# Tuning a Minibinder Against LacA

The binder covers a largely helical patch of galactose-6-phosphate isomerase subunit LacA from Streptococcus agalactiae serotype Ia. Aromatic rings, valines and a methionine share this surface with several acidic side chains and a lysine.

Target sequence: MTIIIGADAHGVELKEVIRQHLTSLGKEIIDLTDTSKDFVDNTLAIVAKVNQKEDNLGIMVDAYGVGPFMVATKVKGMIAAEVSDERSAYMTRAHNNARMITLGSEIVGPGVAKHIVEGFVDGTYDAGRHQIRVDMLNKMC

Starting binder, 67 residues: SSFFSAEQMEKFLEEVISFFEKMGMQDLADRVQPLLDIVEEHGTEFADEVFAELNNIFESLYEEINS

Predicted complex (target, then binder):
Amino acid sequence: MTIIIGADAHGVELKEVIRQHLTSLGKEIIDLTDTSKDFVDNTLAIVAKVNQKEDNLGIMVDAYGVGPFMVATKVKGMIAAEVSDERSAYMTRAHNNARMITLGSEIVGPGVAKHIVEGFVDGTYDAGRHQIRVDMLNKMC
Amino acid sequence: SSFFSAEQMEKFLEEVISFFEKMGMQDLADRVQPLLDIVEEHGTEFADEVFAELNNIFESLYEEINS
């Protein structure tokens, strides 16, 4: 499992907190941050890299999280969630097979952000009942 | 919850307008402006409607960048 992370200029400080935290937990990280690019291009780069491997996960940080969420959910087959707490991050990973989360640096502080990303990366997708629902969501897109 | 203050919603919508203008997508910028006007006048009262329409605008963006 590789965690693909990135940010625009607004999210780069919080992204760095996240990167250091996940590295300290022994996670493999690829950081695609390009502060010369906007939130659209940074989000699409993460989505593309996540889609290269079935077990890759993505984390995007901008000012509010909403823009990257709206961008990522337009790519067919990408289940993304905008999250602001650990339980939502865990639940969307475990129950919805979300492969990408988005955070806002103006919405969550560094302490909460560490818990969010732990919940997301430690979540185990429950393939039983939830796989039937995820298959239905993918067909609707 | 990811609820925004009115000030946060305004800042975000301004950023989106600036993004579309920078990319030469004035049609999309013009569609976002009424949403900013709603938030400036009414605060967060119509936040759900604002974000629903913004999501539709991002559908148009996705079509543009995948053409």

The binder's opening loop and helix 1 lie against target Tyr64 and Val66, and the helix continues past target Asp38, Phe39 and Val40. Helix 3 covers target Met70, Val71 and Lys74. All structures and outcomes here are computed predictions, not measurements. Each round mutates the best design so far, called the incumbent.

## Round 1

Relative to the starting design, Ser2→Asp/Lys22→Tyr/Leu61→Met/Tyr62→Glu is predicted to disfavor complex formation. Binder Tyr62 originally rests against target Lys74 and Val75 and hydrogen-bonds to the Lys74 backbone. Losing that ring may matter, but the variant cannot be placed reliably, so the cause stays open.

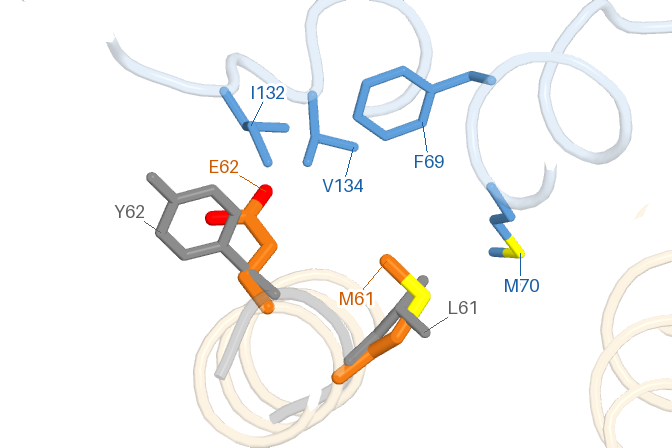
Tyr62→Glu/Leu61→Met near target Phe69, Met70, Ile132 and Val134, with the old binder overlaid on the new pose (old side chains gray, new orange, target blue). Only one of the repeated predictions is pictured each time, with dashes for its possible hydrogen bonds; a bond that most other predictions lack is treated as absent in the text.

## Round 2

With Ser1→Trp/Phe4→Leu/Phe58→Val/Tyr62→Asp, the complex is expected to be less stable. The mutations strip aromatic rings from the interface, including binder Phe58, which meets target Phe39, Met70 and Val71. Reduced hydrophobic coverage is a plausible cause, although the new pose is uncertain.

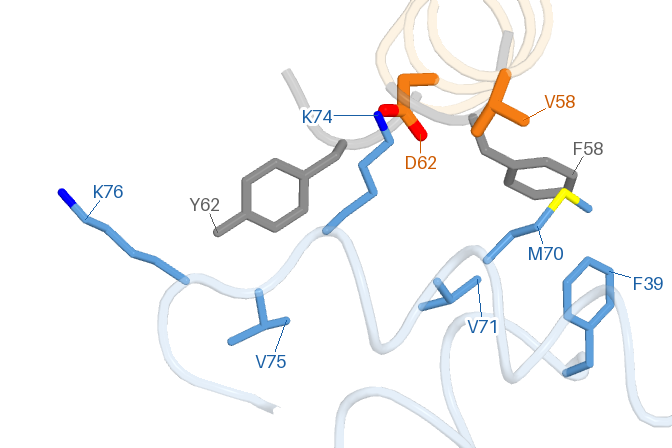
Phe58→Val/Tyr62→Asp near target Phe39, Met70, Val71 and Lys74.

## Round 3

The binder with Phe4→Met/Phe12→Gln/Glu15→Gln/Phe58→Ile is predicted to bind less avidly than the incumbent. Binder Phe12 lies against target Tyr64, Val66 and Gly67, where polar glutamine may fit poorly. No dependable pose emerges, and no single mutation can be blamed.

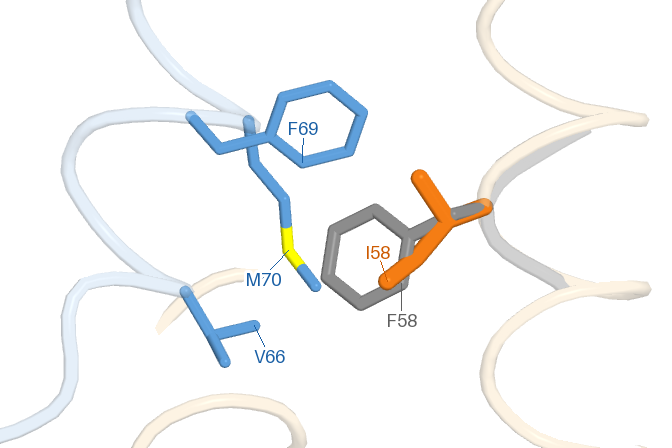
Phe58→Ile near target Val66, Phe69 and Met70, with the old binder overlaid on the new pose.

## Round 4

If tested, Phe4→Glu/Lys22→Tyr/Phe58→Met/Glu59→Tyr is expected to come out behind the incumbent. Binder Phe4 sits against target Tyr64, Val66 and Ile107, probably an unwelcoming place for a charge, but the variant's placement is again unresolved. The starting design remains the incumbent.

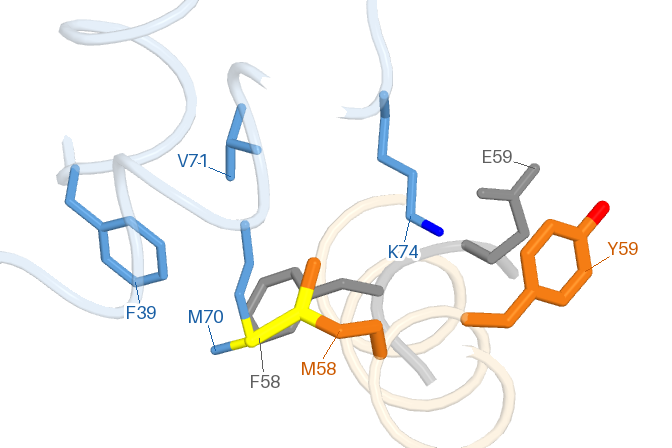
Phe58→Met/Glu59→Tyr near target Phe39, Met70, Val71 and Lys74.

## Round 5

Computed binding strength for Gln8→Tyr is about level with the incumbent's. Tyrosine keeps the contact with target Tyr64 but loses glutamine's hydrogen bond to the target Glu106 backbone. Elsewhere, binder Phe19 gains target Phe39, while binder Phe51 leaves target Val66 and Met70. Gains and losses may cancel, and the mutation is not kept.

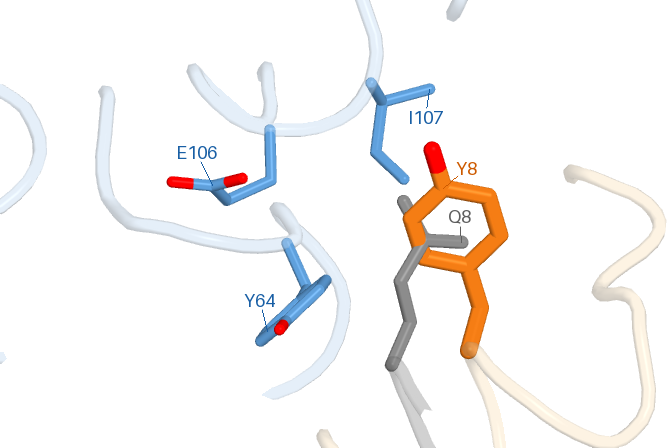
Gln8→Tyr beside target Tyr64, Glu106 and Ile107.

## Round 6

Phe4→Met/Met23→Arg/Phe58→Met/Tyr62→Met modifies the binder, and its predicted affinity rises sharply. Binder Met23 has no lasting target contact, whereas Arg23 forms salt bridges with target Asp38 and Asp41. Its long reach and broad, positive guanidinium group suit neighboring carboxylates.

The binder's new methionines maintain hydrophobic contact: Met4 with target Tyr64, Met58 with target Phe39 and Met70, and Met62 with target Leu44, Val71 and Lys74. The salt bridges are an attractive explanation, but the gain belongs to the whole set. This variant becomes the incumbent.

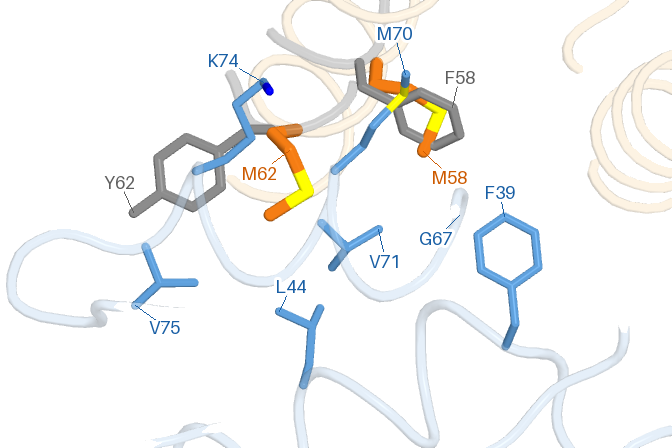
Phe58→Met/Tyr62→Met near target Phe39, Leu44, Met70, Val71 and Lys74.

## Round 7

Relative to the incumbent, Val16→Phe/Phe19→Leu is predicted to favor complex formation. Binder Phe16 reaches target Phe39, where valine makes no stable contact, and the smaller Leu19 still covers target Asp38, Phe39 and Val40. Binder Arg23 and Leu61 also settle against target Val40, suggesting a closer overall fit. Both mutations carry forward.

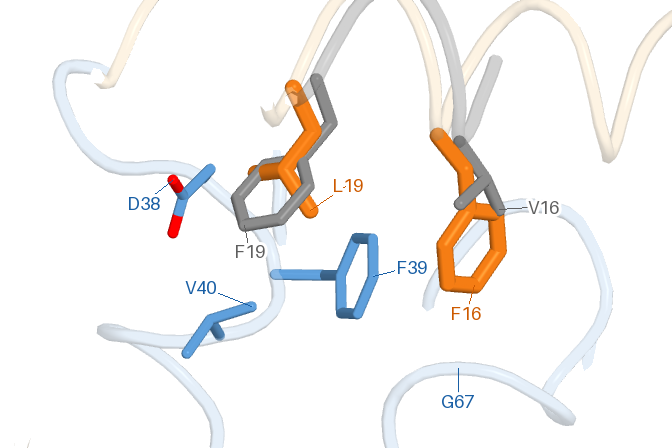
Val16→Phe/Phe19→Leu near target Asp38, Phe39, Val40 and Gly67.

## Round 8

Once the binder acquires Phe12→Met, the modelled complex is more stable. Both side chains touch target Tyr64 and Val66, so the contacts do not explain the gain. Flexible methionine may conform to this surface better than a rigid ring. Met12 joins the incumbent.

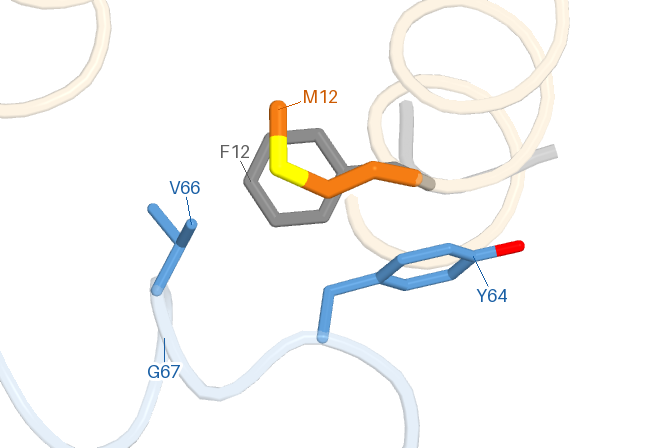
Phe12→Met beside target Tyr64, Val66 and Gly67.

## Round 9

The binder with Leu19→Phe/Arg23→Lys/Asn55→Glu/Glu59→Asp is expected to bind less avidly than the incumbent. Binder Lys23 retains the salt bridge to target Asp38 but loses Asp41 and Val40. Binder position 55 also loses its hydrogen bond to target Lys74. A new salt bridge from binder Asp59 to that lysine apparently cannot compensate.

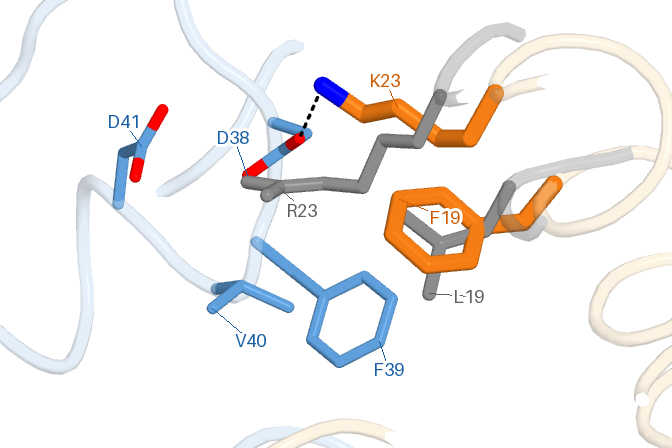
Leu19→Phe/Arg23→Lys near target Asp38, Phe39, Val40 and Asp41.

## Round 10

Asn55→Glu alone is predicted to come out slightly behind the incumbent. Contact with target Met70 persists, and the hydrogen bond to target Lys74 becomes a salt bridge. Pairing charges is not automatically a gain: removing water from a carboxylate beside methionine may cost more than the bridge returns.

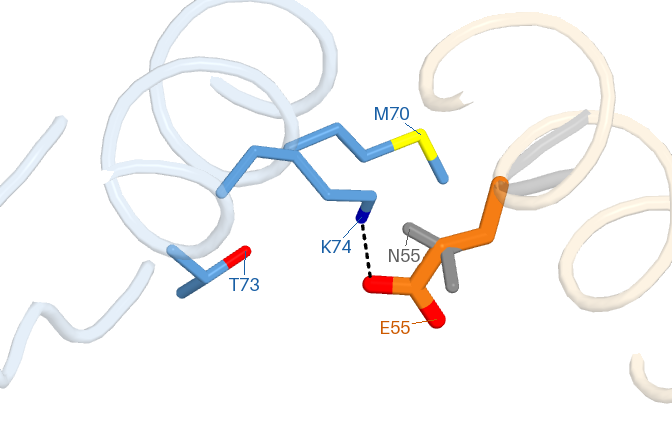
Asn55→Glu beside target Met70, Thr73 and Lys74.

## Round 11

Modelled binding strength for Met12→Phe/Arg23→His is far lower than the incumbent's. Histidine, shorter and mostly neutral, offers a hydrogen bond to target Asp38 in place of arginine's salt bridges and its contact with target Val40. Binder Phe12 keeps the same partners but undoes round 8, so both mutations probably contribute.

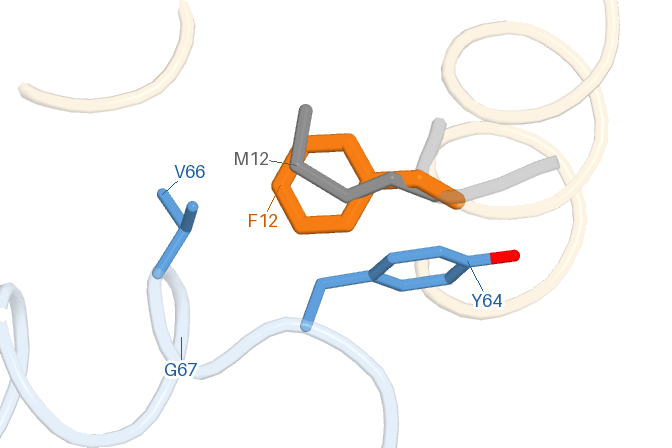
Met12→Phe beside target Tyr64, Val66 and Gly67.

## Round 12

With Leu19→Ala/Asn55→Ser/Glu59→Asp/Ser60→Asp, the binder's predicted affinity falls. Binder Ala19 only grazes target Asp38 and Phe39 and no longer reaches Val40. Binder Ser55 and Asp59 still engage target Lys74, while position 60 stays off the interface. Lost packing at position 19 is a likely cause, though it is not isolated.

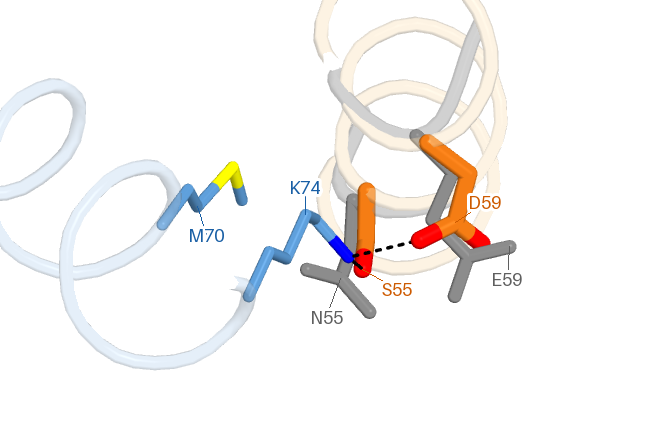
Asn55→Ser/Glu59→Asp beside target Met70 and Lys74.

## Round 13

Glu7→Gly is predicted to leave complex formation essentially unaffected. Neither residue makes a lasting target contact. Glycine can destabilize a helix, but no clear penalty appears here, and the incumbent stands.

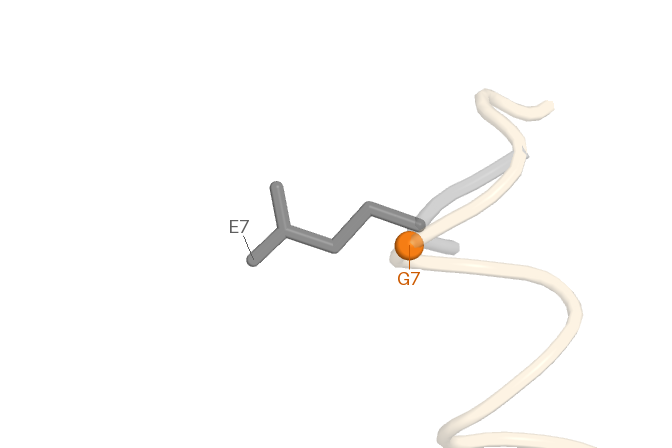
Glu7→Gly, with no target residue close enough to draw.

## Round 14

Assuming the binder acquires Asn55→Ser, the complex is expected to be about as stable as before. Serine preserves both the contact with target Met70 and the hydrogen bond to target Lys74, suggesting that a small, neutral polar group suffices. The incumbent keeps asparagine.

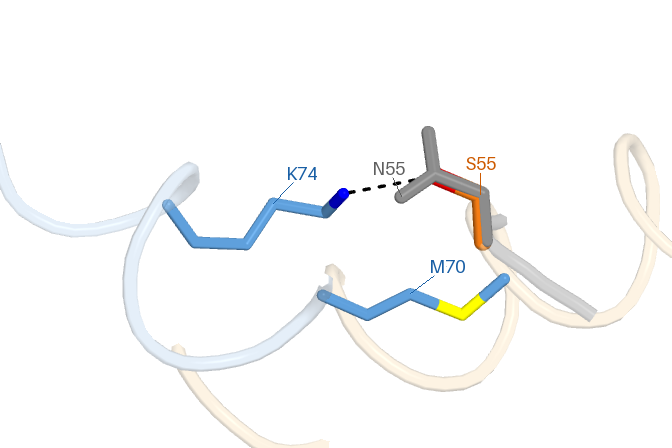
Asn55→Ser beside target Met70 and Lys74.

## Round 15

The binder with Met58→His is predicted to bind less avidly than the incumbent. Histidine retains target Met70 but loses target Phe39, and binder Met62 slips off target Val71. A polar ring seems a poor match for this hydrophobic patch.

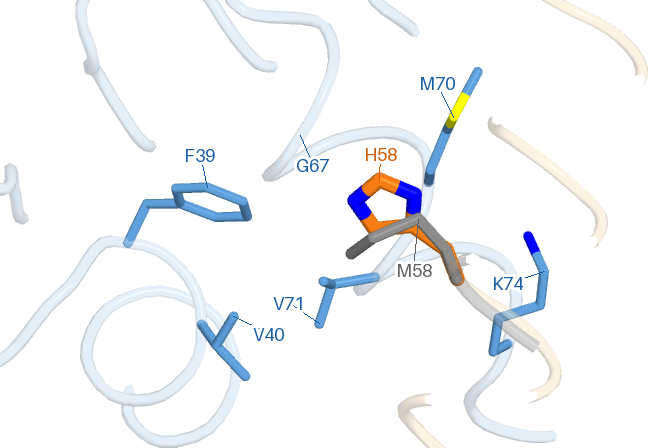
Met58→His near target Phe39, Met70 and Val71.

## Round 16

If tested, Phe16→Val/Arg23→Met/Asn55→Glu/Met58→Phe is expected to finish far behind the incumbent. Binder Val16 loses target Phe39 and Gly67, and uncharged Met23 merely brushes target Asp38. Binder Phe58 touches more of the target and Glu55 pairs with target Lys74, yet these additions apparently cannot offset the losses along helix 1.

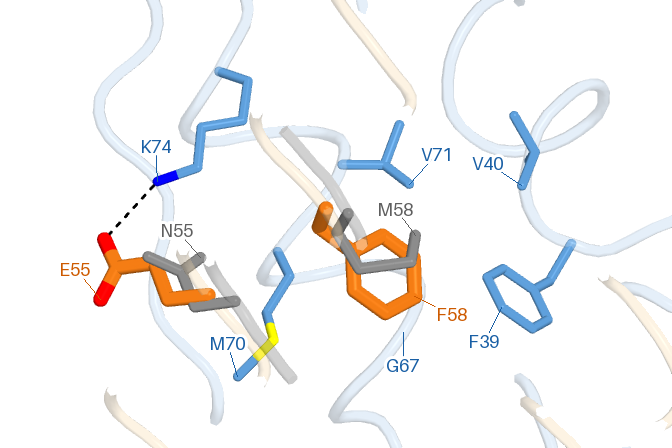
Met58→Phe/Asn55→Glu near target Phe39, Gly67, Met70, Val71 and Lys74.

## Round 17

Computed binding strength for Ser2→His/Lys11→Met is roughly level with the incumbent's. Binder position 2 only skims the target either way, and Met11 loosens lysine's contact with target Tyr64. Both positions seem peripheral, and neither mutation is kept.

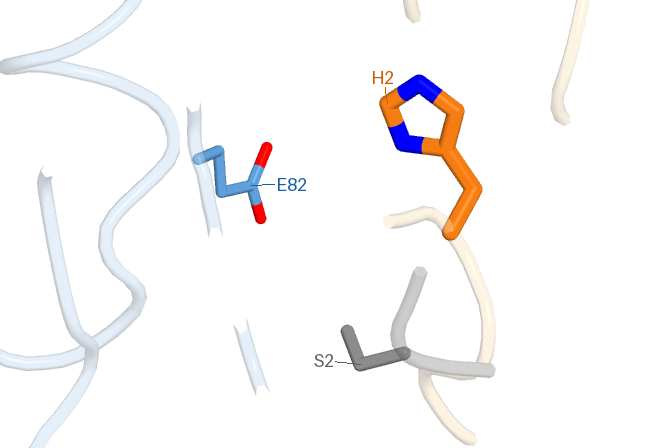
Ser2→His near target Glu82, with the old binder overlaid on the new pose.

## Round 18

Leu19→Tyr modifies the binder, and its predicted affinity holds about steady. Tyrosine covers target Asp38, Phe39 and Val40 and adds a hydrogen bond to Asp38. Meanwhile, binder Arg23 loses its contact with target Val40 and its salt bridge to Asp41. The exchange appears even, and leucine stays.

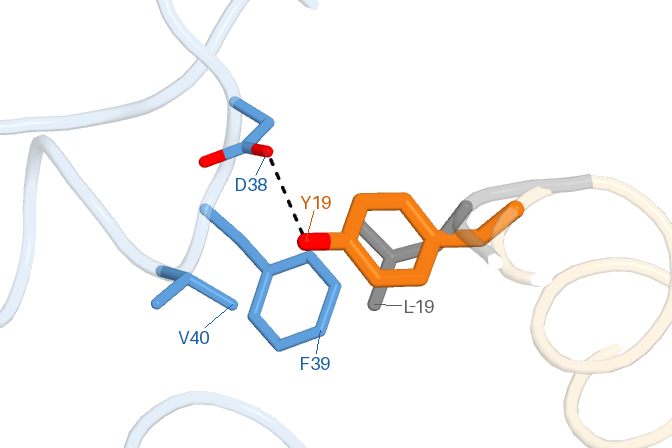
Leu19→Tyr beside target Asp38, Phe39 and Val40.

## The best design and what LacA favors

The best design is the incumbent from round 8, predicted to bind far better than the start, with a confidently modelled interface. It carries Phe4→Met/Phe12→Met/Val16→Phe/Phe19→Leu/Met23→Arg/Phe58→Met/Tyr62→Met.

Final sequence: SSFMSAEQMEKMLEEFISLFEKRGMQDLADRVQPLLDIVEEHGTEFADEVFAELNNIMESLMEEINS

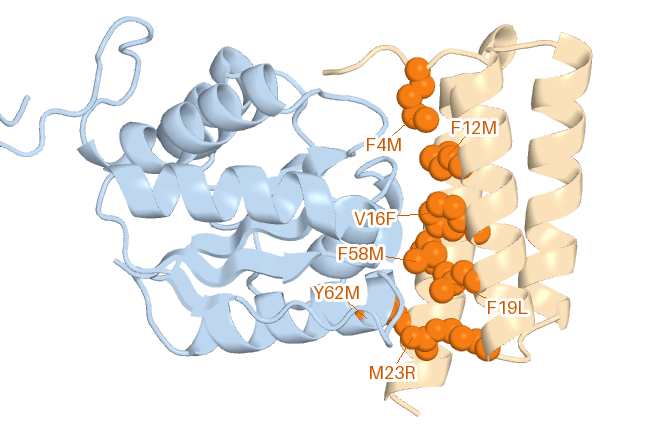
The final complex, with the target pale blue, the binder pale orange and side chains that differ from the start as orange spheres.

Along binder helix 1, the predictions favor hydrophobic coverage ending in a positive charge. Methionine is preferred to phenylalanine at position 12, against target Tyr64 and Val66. Around target Phe39, the best variants carry phenylalanine at 16 and either leucine or tyrosine at 19. Arginine at 23 faces target Asp38 and Asp41. Every variant that replaces it fares worse, though always alongside other mutations, and round 18 suggests that its bridge to Asp41 can be traded for other contacts.

Along helix 3, the predictions favor nonpolar side chains at binder positions 58 and 62, both methionine in the best design, over target Phe39, Met70 and Val71. At binder position 55, neutral asparagine or serine suits target Lys74 slightly better than glutamate does. Binder positions 2, 7 and 11 tolerate the changes tried.

The predictions argue against histidine at binder position 58 and, less certainly because the mutations come in groups, against acids at 4 or 62 and small side chains at 16 or 19.